# Mutating a minibinder against exosome component RRP4

The binder covered a broad surface of exosome complex component RRP4: an extended N-terminal segment and the short helix after it, an exposed strand further along the chain, and a helical patch towards the C-terminus. This surface offered open backbone edges along with hydrophobic and charged side chains. The binder was a 79-residue miniprotein built from three strands and two helices.

Target sequence: MSLEIAGPSNFKELDIVATERRVPENKLIVPGAKVTSNPDFMRGHGTYMRDDNLIASVAGTVEQVNKLVSVRPLKSRYNGEIGDVVIGRVTEVQQKRWKVETNSRLNSTLLLSSVNLPGGELRRKSVEDERMMREYLKEGDLISAEVQKVHSDGQLSLHTRNLRYGKLSQGTLVKISPYLVKRRKSHFHTLPYGVSVIFGCNGYIWIAPVASEEQNMTGGYSQNLEEVIPMKIRTVIARVANCVNILAMHHIPLYDTTVVLAYDASLNSEIKDLLKLESSANIATEVALQLEKNC

Starting binder sequence: GEERDLAYKVVEQHGFYKGLSLKVLIKQFGEDIVLVLDFDEDVDKDLFKEALIEVLELYIDDEYVQKAADIVVEYFFDN

In silico complex, binder last:
Amino acid sequence: MSLEIAGPSNFKELDIVATERRVPENKLIVPGAKVTSNPDFMRGHGTYMRDDNLIASVAGTVEQVNKLVSVRPLKSRYNGEIGDVVIGRVTEVQQKRWKVETNSRLNSTLLLSSVNLPGGELRRKSVEDERMMREYLKEGDLISAEVQKVHSDGQLSLHTRNLRYGKLSQGTLVKISPYLVKRRKSHFHTLPYGVSVIFGCNGYIWIAPVASEEQNMTGGYSQNLEEVIPMKIRTVIARVANCVNILAMHHIPLYDTTVVLAYDASLNSEIKDLLKLESSANIATEVALQLEKNC
Amino acid sequence: GEERDLAYKVVEQHGFYKGLSLKVLIKQFGEDIVLVLDFDEDVDKDLFKEALIEVLELYIDDEYVQKAADIVVEYFFDN
């Protein structure tokens, strides 16, 4: 085991690179490279057939589950759609807007006019509000938001006008490839274990204690949270976070049902052991089996 | 047989512990672990260590938790 430590000045840089993985060299493959010529293997994600050879279609790591061979991409960027729920990190406070990192090629924009500020009612755009922008959201803050517009260059405009959107406080963020997030009618779910999950369409998953209904009604930037999350709840959040990572590693679509299946299958293992090879494979297999039974 | 599954974990915990705001980014790939920490300066060293141990014991093998916490505390507090 190796341990590397970094301070707050590196937090944003490492977070940006956190979706990039260190991969052993013998597992890296480039587009156009032959993965295998063995006809017994099946074509998985990130591969195609050419002249009876399985060829990588993307740069990434070669993965095998039974006879299925896939290539996991090194990067997966979010292509935004209007109405999508996303989670983002404020990267810059500008005049009348915030820039928000959302796993897209360009930082997204959240206009001051597109948020419901504390105080609730119709808010005049004033010089005072512009001066107070860092009091509402500052660099490094996490938010949940909805995509309002997709511009011709691909830049996204966000809004937080619904009370369920806004500044995130205490919880755990897990980042996965956006294509694994199953699009559903709702991306806000309460799980039976006393935690809530936001399934960001951009692949950012937020796991937190269940908020009170009063907190949900006071506005997106009003925070009335406990100073300390009990260890029991933190333990559940950690297990859910590891289950999300397991589902992502095994290319299982991510939504409330698969998270619950993975969580229940994980209960025979310690949280810190979940991501070990045998445990993660067993959990993924059990989830896949349960999904087939429901067909 | 060749094992092709790699354990990846990227989690970012945001929390308060006895008034301490502690953000811990844990990036794990196989047995390689990167910890990035963000917390208020002027914190009590013993409170920080206690809070950090509670985070680490959820994700790191028990045999390494104390050593990792000691290394982190030395990195930020022993200058």

All structures and binding effects described here were predicted by computer, and none was measured in a laboratory. In each round, a script mutated the best binder so far, called the baseline, and the mutant was compared with it.

## Round 1: V11A+L25R+L37P

In the starting binder, Val11 rested against target Thr172, Leu25 lay on target Phe11 and Leu14, and Leu37 paired its backbone with target Ala6. According to the prediction, V11A+L25R+L37P made the binder far worse at holding the target, so it was dropped.

No reliable binding arrangement emerged. Proline may have disturbed the strand pairing, and arginine may have suited a hydrophobic patch poorly, but the effects could not be separated.

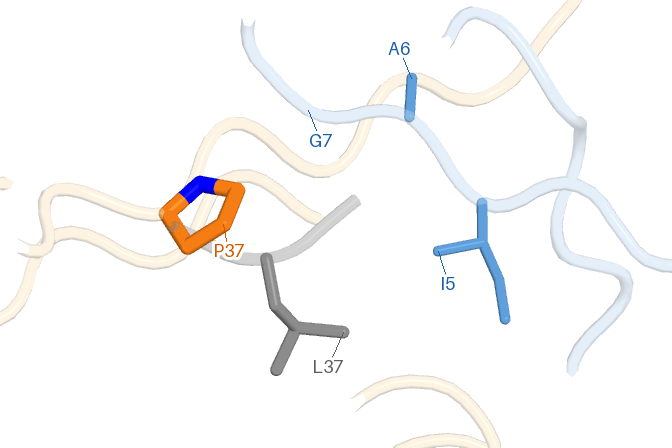
L37P beside target Ile5, Ala6 and Gly7, with the old side chain in gray, the new one in orange and target residues in blue. Dashes in these pictures mark polar contacts in a single prediction; the discussion ignores those that don't recur across predictions.

## Round 2: E3M+F16N+Y75F

Binder loop residue Glu3 had no lasting partner. Phe16, on the first strand, touched target Gln170 and hydrogen-bonded to it through the backbone, while Tyr75, on the second helix, met target Ile5. Honestly, the E3M+F16N+Y75F mutant looked like a large step backward in the prediction, and the baseline stayed.

Its placement was uncertain. Losing the ring at binder position 16 may have mattered, though neither companion mutation could be cleared.

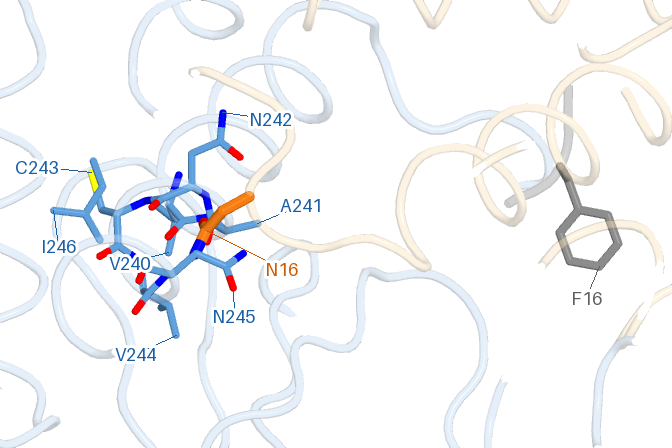
F16N, overlaid on the baseline pose, with target residues including Ala241, Asn242 and Asn245.

## Round 3: H14A+L37K+E54K

Binder His14 nestled against target Leu142 and Trp206 and paired its backbone with target Gly171. Binder Leu37 paired with target Ala6, and Glu54, on the first helix, touched target Met231 and formed a salt bridge with target Arg234. Per the model, H14A+L37K+E54K probably lowered affinity sharply, and it was discarded.

The model could not settle on a complex. Plausibly, alanine left a gap beside the target tryptophan while lysine at position 54 repelled the arginine.

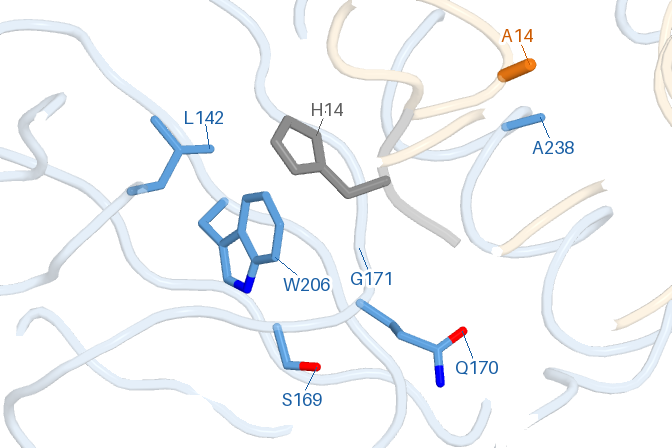
H14A, overlaid on the baseline pose, with target Leu142, Gly171 and Trp206.

## Round 4: K27E

Lys27, on the binder's second strand, made no consistent contact with the target. Upon K27E, the complex was predicted to form far less readily, so lysine stayed.

The mutant had no dependable placement, and direct contacts did not explain why this charge reversal cost so much.

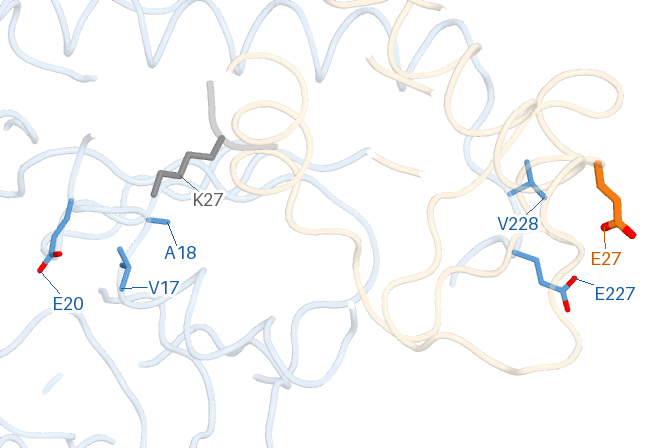
K27E, overlaid on the baseline pose, with target residues including Glu20 and Glu227.

## Round 5: L25R+L58A+I60W

Binder Leu25 covered target Phe11 and Leu14. Leu58, on the first helix, leaned on target Arg234, Thr235 and Ala238, and loop residue Ile60 grazed target Lys272. For binding to the target, L25R+L58A+I60W was predicted to be highly detrimental, and it was set aside.

No trustworthy structure resulted. A charge on a greasy patch, lost helix packing or tryptophan's bulk could each have contributed.

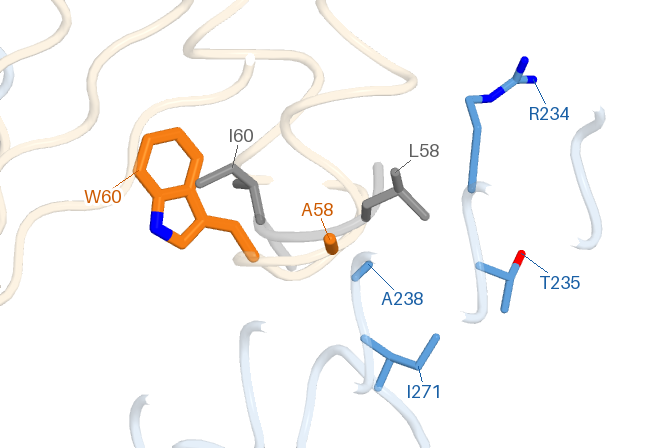
L58A and I60W with target Arg234, Thr235, Ala238 and Ile271.

## Round 6: Y59Q

Tyr59, on the binder's first helix, sat against target Ala238. According to the prediction, Y59Q made the binder much worse at holding the target, and tyrosine was retained.

The new contacts could not be established, but this mutation came alone. A broad aromatic ring probably covered the small alanine better than a flexible, polar glutamine could.

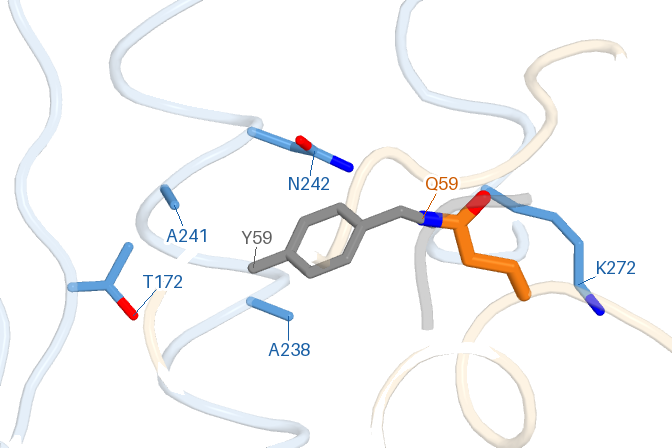
Y59Q, overlaid on the baseline pose, with target Thr172, Ala238 and Asn242.

## Round 7: K18F

Lys18 lay in a binder loop without a regular target partner. Honestly, the K18F mutant looked like a major step backward in predicted binding, leaving the starting design as the baseline.

The mutant could not be placed with confidence, and the contacts offered no explanation.

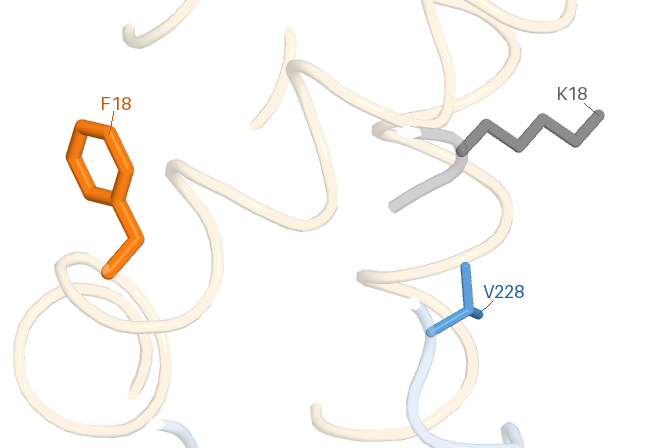
K18F, overlaid on the baseline pose, with target Val228.

## Round 8: Q13D+H14Q+F29K

On the binder's first strand, Gln13 brushed target Gly171 and Thr172, while His14 touched target Leu142 and Trp206 and paired with Gly171. Phe29, on the second strand, lay against target Arg22. Per the model, Q13D+H14Q+F29K probably boosted affinity, and it became the baseline.

Binder Asp13 now hydrogen-bonded to target Thr172. Gln14 kept the Gly171 pairing and Trp206 contact and added a hydrogen bond to the backbone of target Ser169, whereas Lys29 found no steady partner. Elsewhere, binder Tyr17 gained a hydrogen bond to target Arg234, which lost its salt bridge with binder Glu54. Binder Lys23 bonded to the backbone of target Gly140, despite approaching the like charge of target Arg89.

The added hydrogen bonds likely outweighed the losses, although no single mutation could take the credit.

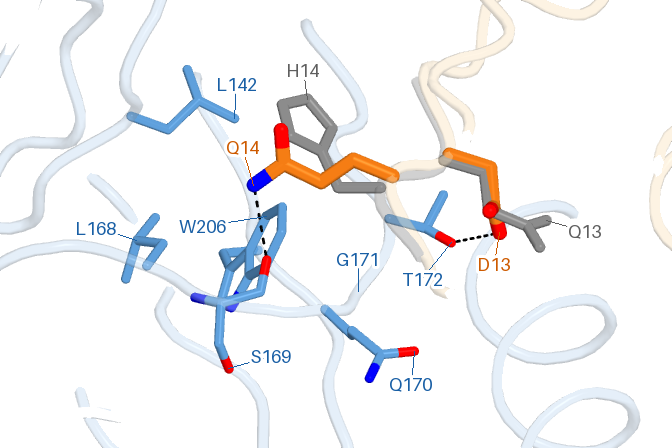
H14Q and Q13D with target Leu142, Ser169, Gly171, Thr172 and Trp206.

## Round 9: V11A

In the new baseline, binder Val11 lightly touched target Thr172, Leu173, Val174, Ala241 and Asn245. Upon V11A, the modelled complex formed much less readily, so valine stayed.

Alanine reached only Thr172 and Leu173 of that group. Binder Glu57 lost a backbone hydrogen bond to target Lys272, although binder Glu12 settled against target Leu173 and the Glu54 salt bridge returned. Valine's branched side chain probably filled a shallow hollow where light contacts added up.

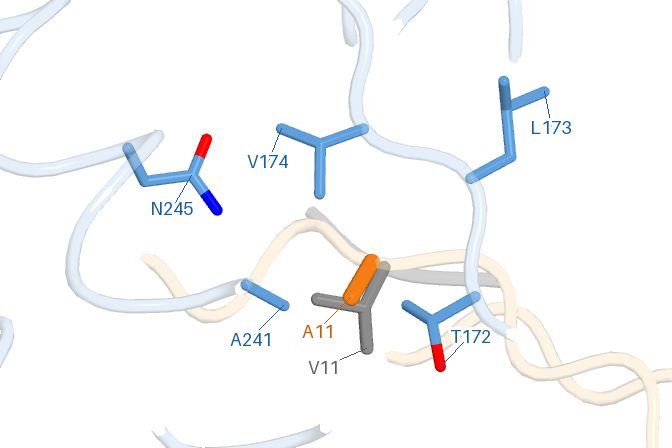
V11A with target Thr172, Leu173, Val174, Ala241 and Asn245.

## Round 10: E3F+I33N+V36A

Binder Glu3 had no stable contact. On the third strand, Ile33 touched target Met1 and Leu3 and paired with the backbone of target Ser2 and Glu4, while Val36 met target Ala6, Asn10 and Phe11. For binding to the target, E3F+I33N+V36A was computed to be strongly detrimental, and it was rejected.

No clear binding mode remained. Making this strand less hydrophobic may have loosened its hold on the target's N-terminal segment.

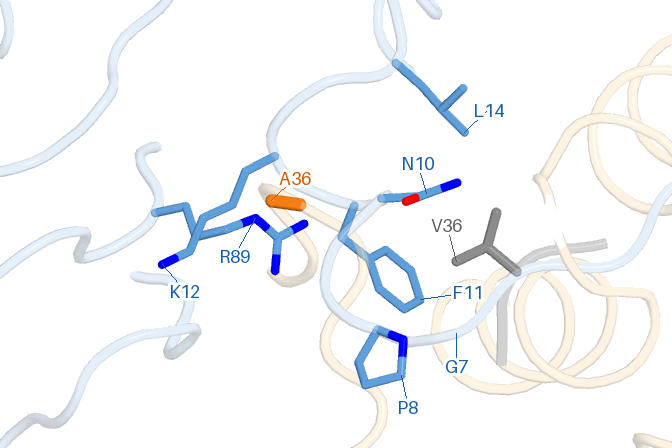
V36A, overlaid on the baseline pose, with target Asn10, Phe11 and Leu14.

## Round 11: Q14N+F16N+L37F

Binder Gln14 bonded to target Ser169 and Gly171 and touched Trp206. Binder Phe16 lay against target Gln170 and Glu226, its backbone bonding to Gln170 and Arg234, and binder Leu37 paired with target Ala6. According to the prediction, Q14N+F16N+L37F made the binder far worse at holding the target, so the baseline stood.

Asn14 lost the Ser169 bond, perhaps because asparagine is one carbon shorter than glutamine. Asn16 bonded to the backbone of target Leu225 but gave up the ring's packing and the Arg234 bond. Phe37 merely skimmed the target and no longer paired with Ala6. Binder Tyr59 and Lys67 also slipped off target Ala238 and Met1, respectively, suggesting a widespread loosening.

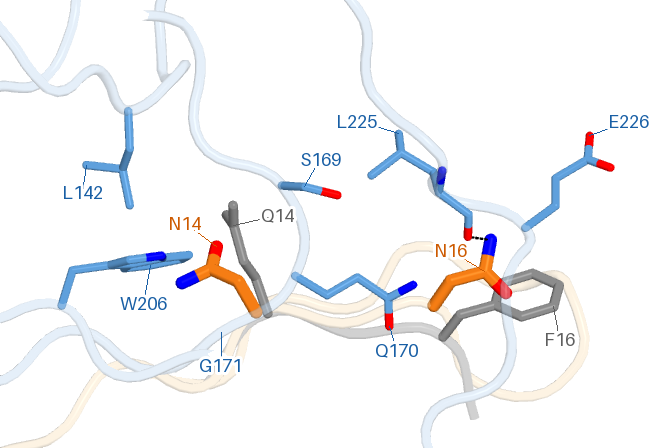
F16N and Q14N with target Ser169, Gln170, Trp206, Leu225 and Glu226.

## Round 12: Y64F

Tyr64, on the binder's second helix, rested against target Met1. Honestly, the Y64F mutant looked like an improvement in predicted binding, and it was carried forward.

Phenylalanine kept the methionine contact, while binder Leu58 lost its contact with target Met231. A ring without a hydroxyl may have suited the nonpolar methionine better, but no new contact explained the gain.

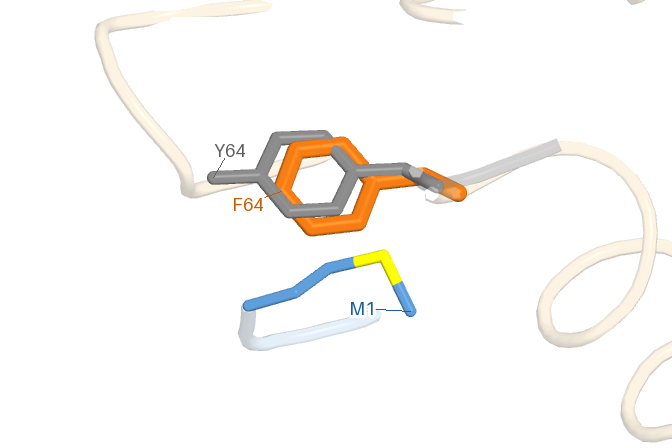
Y64F with target Met1.

## Round 13: L6R+K9M+V72A

Binder loop residue Leu6 had no persistent partner. Lys9, on the first strand, touched target Leu275, and Val72, on the second helix, touched target Ile5. Per the model, L6R+K9M+V72A probably boosted affinity, and all three mutations joined the baseline.

Arg6 hydrogen-bonded to the backbone of target Lys272 and lay along target Leu275, which Met9 also contacted. Ala72 only grazed Ile5, binder Ile71 lost contact with that residue, and binder Asp32 lost its hydrogen bond to target Ser2. Arginine's reach and an uncharged neighbour for the leucine plausibly outweighed these losses, though the mutations were not tested separately.

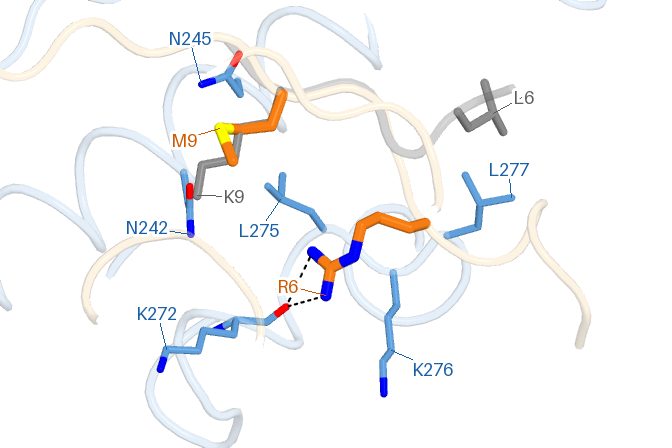
K9M and L6R with target Asn245, Lys272 and Leu275.

## Round 14: D13Q+Y17A+V36N

Binder Asp13 hydrogen-bonded to target Thr172, Tyr17 both touched and bonded to target Arg234, and Val36 sat among target Ala6, Asn10, Phe11 and Leu14. Upon D13Q+Y17A+V36N, the complex was expected to form far less readily, so the baseline was kept.

No convincing arrangement was found. The mutations may have removed useful hydrogen bonds while putting a polar amide in a largely hydrophobic site.

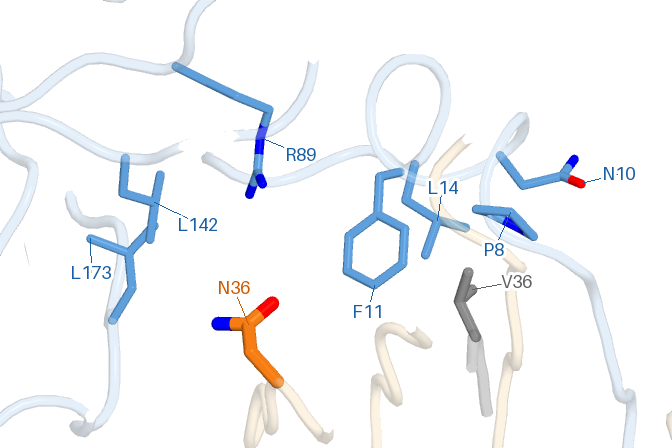
V36N, overlaid on the baseline pose, with target Asn10, Phe11 and Leu14.

## What the predictions favored

The best design carried L6R+K9M+Q13D+H14Q+F29K+Y64F+V72A, from rounds 8, 12 and 13. It was predicted to bind far better than the starting design, through a confidently modelled interface.

Final binder sequence: GEERDRAYMVVEDQGFYKGLSLKVLIKQKGEDIVLVLDFDEDVDKDLFKEALIEVLELYIDDEFVQKAADIAVEYFFDN

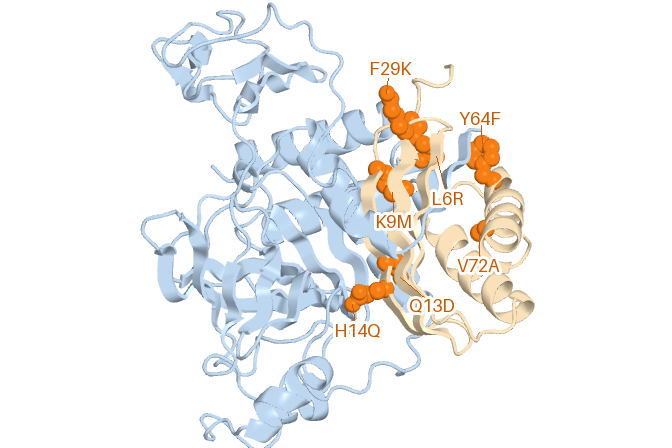
The final complex, with the target in pale blue, the binder in pale orange and side chains that differ from the start as orange spheres.

The predictions favored a binder whose first strand paired with target Gly171 and Leu173 and whose third strand paired with target Ser2, Glu4 and Ala6. Along the first strand, the favored design had a branched valine at 11, a glutamate at 12 bridging to target Arg89, hydrogen-bonding side chains at 13 and 14, and aromatic rings at 16 and 17. Hydrophobic side chains at binder positions 25, 33, 35, 36 and 64 covered the target's N-terminal region. On the helical patch, binder Tyr59 covered target Ala238, while binder Arg6 and Met9 met target Leu275.

The clearest predicted penalties came from single binder mutations: shrinking Val11, exchanging Tyr59 for glutamine, and making K27E or K18F, even though neither lysine steadily touched the target. Combined mutations argued more tentatively against replacing binder Leu37, shortening Gln14, removing the rings at 16 and 17, or putting polar side chains at 25, 33 and 36.